# Mutating a minibinder against RteC

The target was the RteC protein from Bacteroidales.

Target sequence: MNISEFQFRFLDIAEQIECTSKHSPLNLKETLNYWNILLSHLLELKDEETNSLKILRALEQLHQLLSIEEKNPSFSKNTTQTLTAWLSIEITLCSKNLSVSEKSPAKNNVSPLHWLTKANELLELINSLWYSAKIGADPGLELSYTGFVRCFEEFFNIKLKKLFDKRSQLSARKRNPTPLLDQLKSTYLKNITDLNSGK

Starting binder: MTKEELREKLYEKIGDPDNLAAQMFEQRLAYNSELHDGDPEFVLARIEIAREILEEYKDGNEDIAALLDRIDDVIEALRELVEAAEAAQ

The two are predicted to dock like this:
Amino acid sequence: MNISEFQFRFLDIAEQIECTSKHSPLNLKETLNYWNILLSHLLELKDEETNSLKILRALEQLHQLLSIEEKNPSFSKNTTQTLTAWLSIEITLCSKNLSVSEKSPAKNNVSPLHWLTKANELLELINSLWYSAKIGADPGLELSYTGFVRCFEEFFNIKLKKLFDKRSQLSARKRNPTPLLDQLKSTYLKNITDLNSGK
Amino acid sequence: MTKEELREKLYEKIGDPDNLAAQMFEQRLAYNSELHDGDPEFVLARIEIAREILEEYKDGNEDIAALLDRIDDVIEALRELVEAAEAAQ
């Protein structure tokens, strides 16, 4: 669901509320049911739209639209108050970063970082850290090789397909077994030399 | 703890999940990420904001005033669960 579809569905719900509450306000159960539907739509929007500022602006546009409608009401006061209460909550949560930073677990990234080069280069780095034993899990937690690799996959937003085939390929290298590690060392030394010389 | 464990502890304190304020709790729990799963502190923060905003509407709506009272039961239960989690550290 994109922003335009979300806003259209919001207004469709506004029409449903208007039809249901013609001359009497919704009861509390009805209000919460409509708020659950609106929340479901908002979560569907967040699955596709990753820019929280665009989501906030879309909610604010709907809030402003309902305010303008008070001068020439397409909707009753009951409908407007119900929707404005919901929008005020969600706008406040979004602006305080409480709803965006707490995205659905299925869609949340652990880190904003992505591995930009070959998967075999990342695995060379991971294996060197694994062999060095300089990284460990929390006390009392057993750490498998696969569990160790999974942590890096989550941090760098990459899937290492055919992990054990790749591990075997790396272990079988004869003529330049550490191309990434050598490059990292050279790059680091060059950069600290350049920084110290003022270049 | 998991979201299911938090539900069990909260509903033990406030009663039946058909409680209307329990629906507000579930709406705010849906925002917890996998990293915070059943963390009551994040849910408490969201419900406190919802309560503050709904307070502005109570004078025009007796049903909202009744909802605020039920939300206060949820808030008190969540505060107890946050305190219990802090004491276990």

All structures and binding effects described here were predicted computationally, not measured.

## Helix 2 and its surroundings

The first variant, K3Q/L20Y, ranked worse than the starting design, which remained the baseline. On binder helix 2, L20 had rested against target L28, K29 and L32. The bulkier tyrosine lost L28, the pose shifted, and binder Y31 lost its hydrogen bond to target E90. Position 3 in helix 1 made no stable contact, so a poorly fitting ring was the likelier cause.

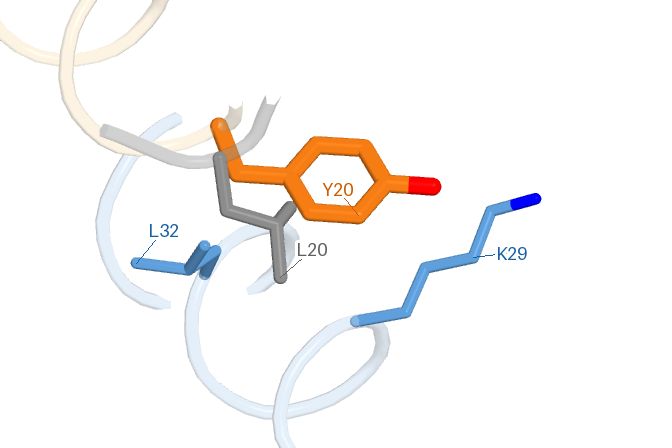
L20Y beside target K29 and L32, with the old binder overlaid on the new pose (old side chain gray, new orange, target blue). These views use one predicted model apiece and draw its polar contacts as dashes; a bond that most other predictions lack is treated as absent in the text.

E26R/R28W, both in helix 2, was predicted to improve binding and became the baseline. Binder R28 had formed a salt bridge with target E90. Tryptophan hydrogen-bonded to E90 instead and laid its ring against target W86 and I89. The binder shifted, moving its M24 off target L32 and onto T82. An indole plausibly suited this hydrophobic patch with an acidic edge, although R26, which had no stable contact, may also have contributed.

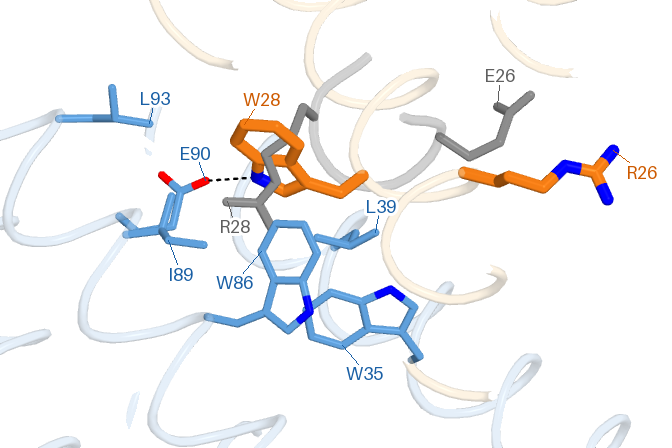
E26R/R28W, overlaid in the new pose, with target W35, W86, I89 and E90.

F25E/L54V ranked far worse, and no reliable complex emerged. Binder F25 on helix 2 had touched target W86, and binder L54 on helix 3 had touched I89. Adding a charge at one position and shortening the other probably weakened packing over this patch.

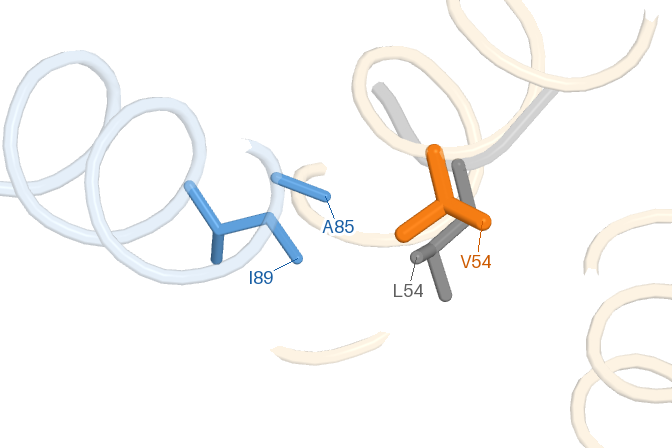
L54V, overlaid on the baseline pose, with target A85 and I89.

I14L left the ranking essentially unchanged and was not kept. Neither isomer made steady contact with the target from this helix 1 position.

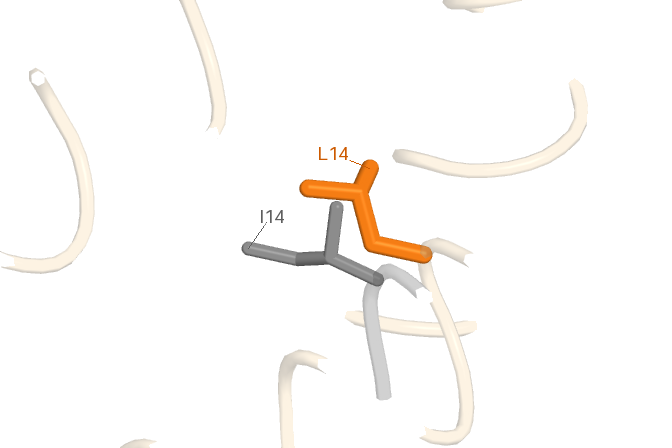
I14L, with no target residue near enough to show.

Q23E ranked better and was carried forward. On helix 2, glutamine had touched target L32, while glutamate reached L28 as well. Elsewhere, binder F25 left target W86 and binder N61 lost a hydrogen bond to the target N78 backbone. With no salt bridge for the new charge, the contacts explained the gain only partly.

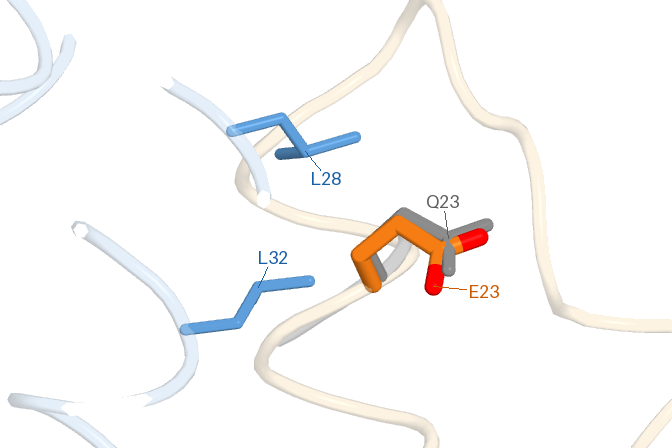
Q23E next to target L28 and L32.

E23R/D63Q was predicted to impair binding severely. Arginine still lay against target L28 and L32, but on helix 4, Q63 lost the hydrogen bond that aspartate had made to target N78. That loss, the charge reversal at position 23, or both could have been responsible.

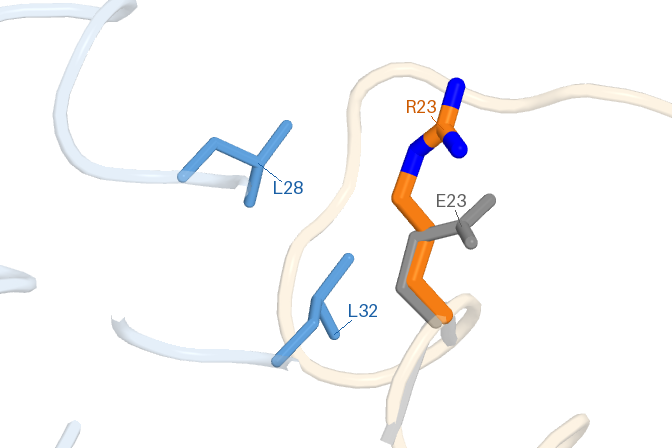
E23R next to target L28 and L32.

## Helix 3 and the adjoining face

M24E/I49M ranked far below the baseline and could not be placed confidently. On helix 2, M24 had nestled against target W35 and T82, with its backbone hydrogen-bonded to W35. On helix 3, I49 had met target T92, L93 and K96. Burying a carboxylate at position 24 was probably costly, though the more flexible methionine at 49 may also have packed less well.

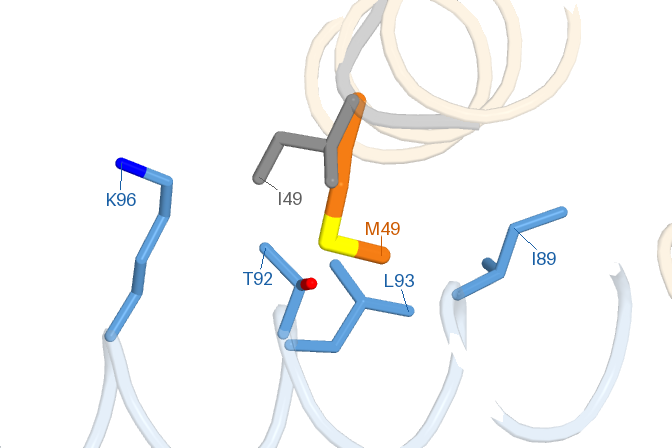
I49M, overlaid on the baseline pose, with target I89, T92, L93 and K96.

For P17I/R46W, the prediction was much weaker binding. On helix 3, R46 had formed a salt bridge with target E90, despite the nearby positive charge of target K46. Tryptophan kept only the contact with target L93, and the pose moved. In the binder loop, isoleucine lost proline's glancing contact with target L28. Either the missing charge pair or a looser loop could have hurt.

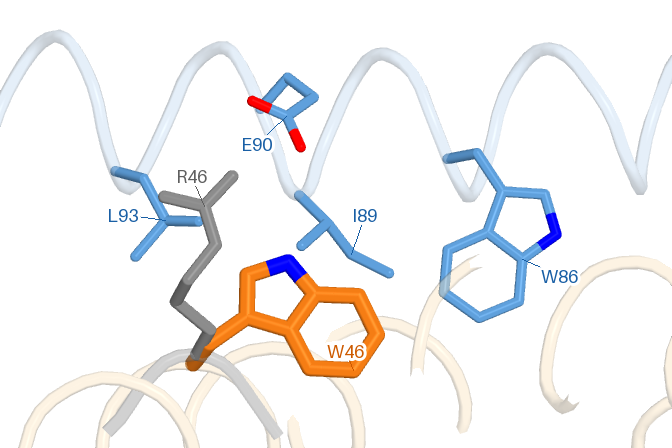
R46W, overlaid in the new pose, with target W86, I89, E90 and L93.

H36I/L54I ranked far worse, for reasons the contacts did not reveal. Position 36 on helix 2 had no stable target partner, and position 54 touched target I89 before and after. Isoleucine branches close to the backbone and favors helices less than leucine does, which might have mattered.

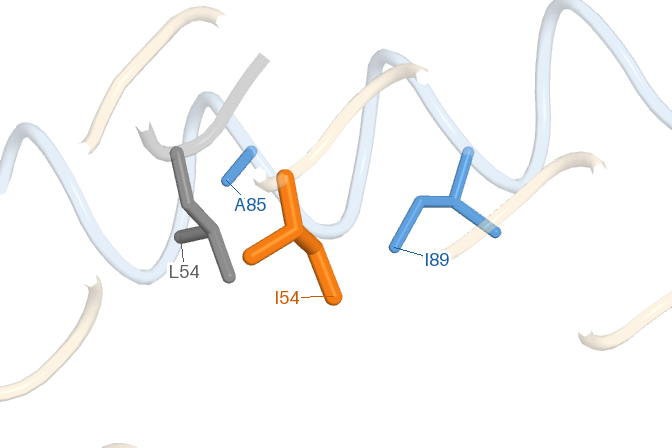
L54I beside target A85 and I89.

L35A/E41I ranked level with the baseline and was not adopted. Alanine removed a marginal contact between helix 2 and target L43, while position 41 on helix 3 had no steady contact in either form. Neither side chain seemed to carry much of the interface.

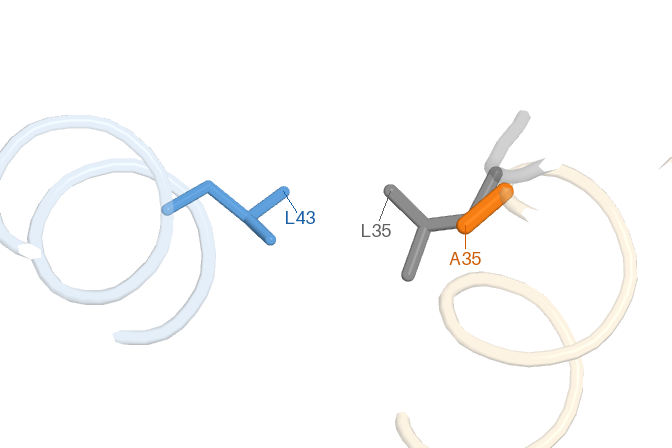
L35A near target L43.

## Packing along helices 2 and 3

L20N/L35V, both on helix 2, was predicted to impair binding heavily and gave no dependable pose. In the baseline, binder L20 lay against target T31. Since position 35 had just tolerated alanine, suspicion fell mainly on the polar asparagine.

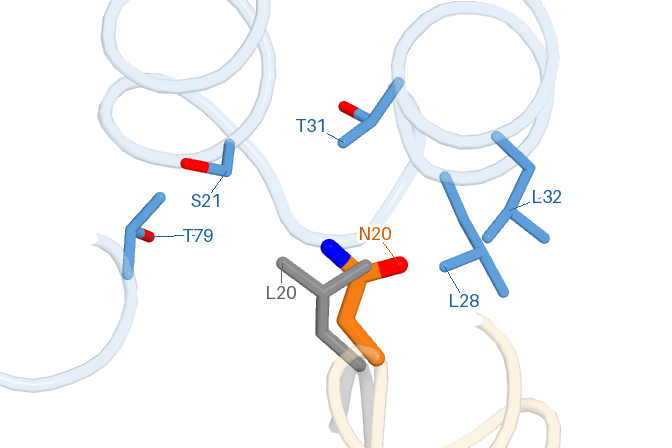
L20N, overlaid on the baseline pose, with target L28, T31, L32 and T79.

L20Q on its own ranked far worse. Glutamine stayed against target T31 and added hydrogen bonds to it and to the target L26 backbone, while binder W28 lost contact with target W86. The site apparently preferred leucine's hydrocarbon surface. An amide gives up hydrogen bonds with water to enter an interface, so new bonds there need not be a net gain.

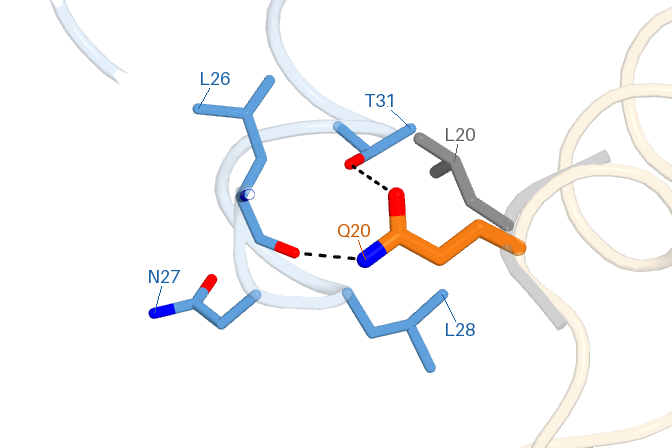
L20Q, overlaid in the new pose, with target L26, N27, L28 and T31.

With M24L/A50E, the ranking dropped steeply and the pose became uncertain. Binder A50 on helix 3 had sat against target I89, where a larger, charged side chain would probably fit badly. Branched leucine may also have failed to copy methionine's fit against target W35 and T82.

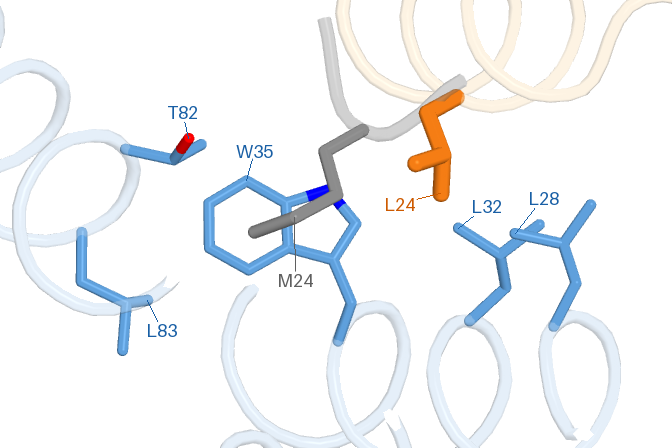
M24L, overlaid on the baseline pose, with target L32, W35, T82 and L83.

A50F/Y57V, both on helix 3, ranked much worse, again without a trustworthy complex. Phenylalanine may have crowded target I89, while valine removed the ring that had covered target A85. Both replacements of A50 were consistent with limited room, but neither was tested alone.

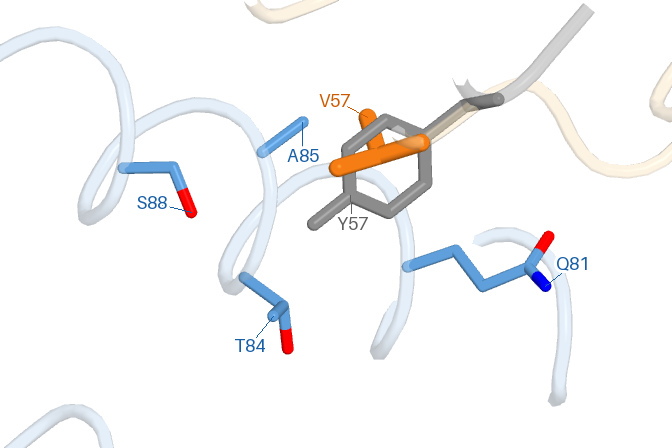
Y57V, overlaid on the baseline pose, with target Q81, T84, A85 and S88.

E23Q/W28Q was predicted to impair binding greatly. Binder Q23 kept target L32 but lost L28. Binder Q28 hydrogen-bonded to target W86 and E90, yet gave up tryptophan's packing against I89 and L93. E23Q undid an earlier, more moderate gain, so the size of this drop suggested that losing the ring also mattered.

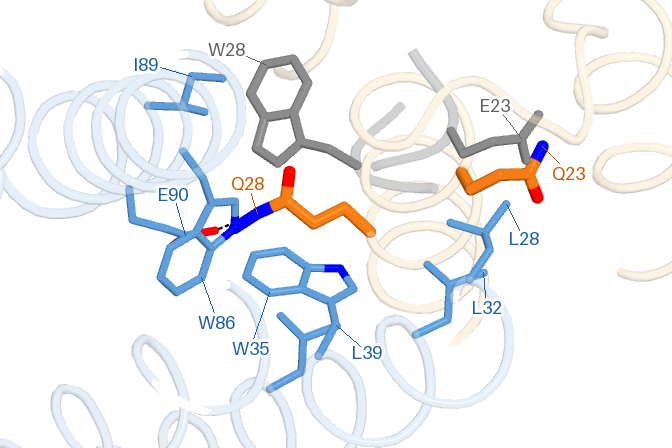
E23Q/W28Q with target L28, L32, W86, I89 and E90.

L20M/Y57L ranked far worse, and its placement was unreliable. The original side chains had met target T31 and A85, respectively. Both replacements were hydrophobic, so shape probably counted at one or both sites.

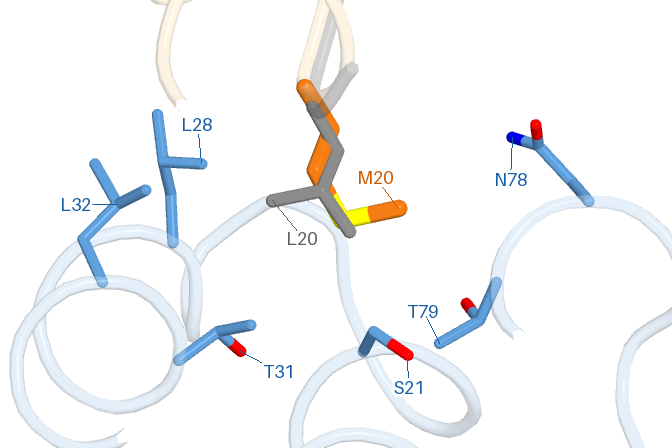
L20M, overlaid on the baseline pose, with target L28, T31, L32 and T79.

## The loop before helix 2

D16I/E23Q ranked better and became the baseline. Loop position 16 made no stable target contact with either side chain. Binder Q23 touched target T31 in addition to L28 and L32, and binder L20 gained target W35, while binder W28 and Y31 lost target W86 and L43, respectively.

E23Q alone would only have restored an earlier, lower-ranked design, so the credit pointed to D16I. Its effect was presumably indirect, perhaps through the way the loop seated helix 2.

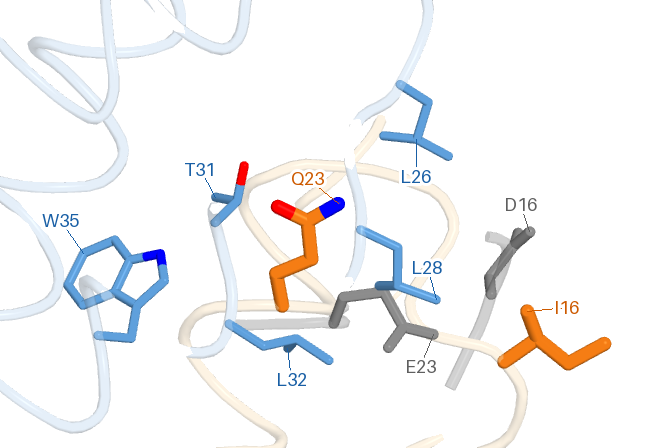
D16I/E23Q with target L26, L28, T31, L32 and W35.

## The middle of helix 3

I49N/I53H was predicted to impair binding sharply. Asparagine only grazed target T92, L93 and K96, where isoleucine had packed. Histidine kept the contacts with target S88, I89 and T92 and added a hydrogen bond to T92, but binder L54 came away from target I89. The new bond apparently could not compensate for the lost hydrophobic packing.

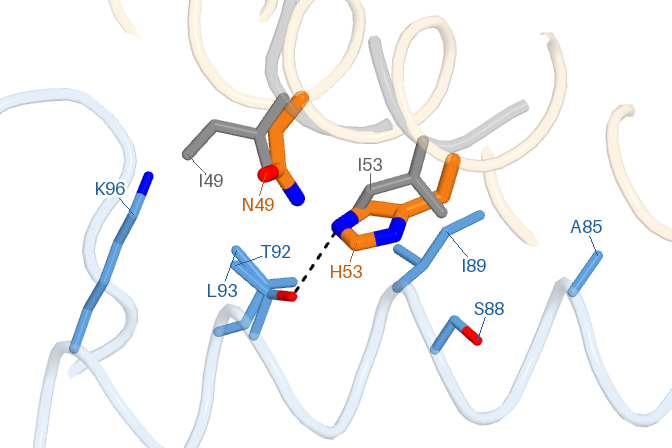
I49N/I53H with target S88, I89, T92, L93 and K96.

## The whole interface

The best design carried D16I/E26R/R28W, with position 23 back at glutamine, and ranked far better than the start.

Final binder: MTKEELREKLYEKIGIPDNLAAQMFRQWLAYNSELHDGDPEFVLARIEIAREILEEYKDGNEDIAALLDRIDDVIEALRELVEAAEAAQ

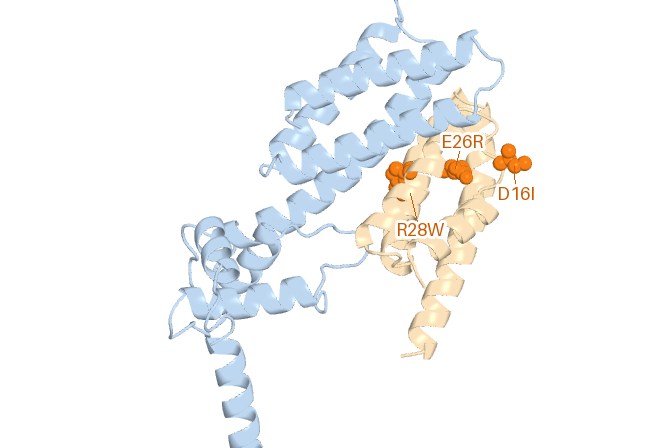
The final complex, with the target pale blue, the binder pale orange and D16I/E26R/R28W as orange spheres.

The predictions favored a closely fitted, largely hydrophobic face on binder helices 2 and 3. On helix 2, that meant leucine at 20 and methionine at 24 against target W35 and T82, and tryptophan at 28 to cover target I89 while hydrogen-bonding to E90. Position 23 accommodated glutamine or glutamate beside target L28 and L32, and isoleucine was favored at loop position 16.

On helix 3, the preferred designs kept I49, I53, L54 and a small A50 along the target's I89–L93 stretch, aromatic Y57 over target A85, and R46 near an acidic target residue (E142 in the final model). These helix 3 preferences came from paired mutations, so each was less certain individually.

The predictions generally disfavored polar or charged replacements at the packing positions, even when they added hydrogen bonds. They also disfavored variants with extra bulk at 50 or differently shaped hydrophobic side chains at 20, 24, 54 and 57.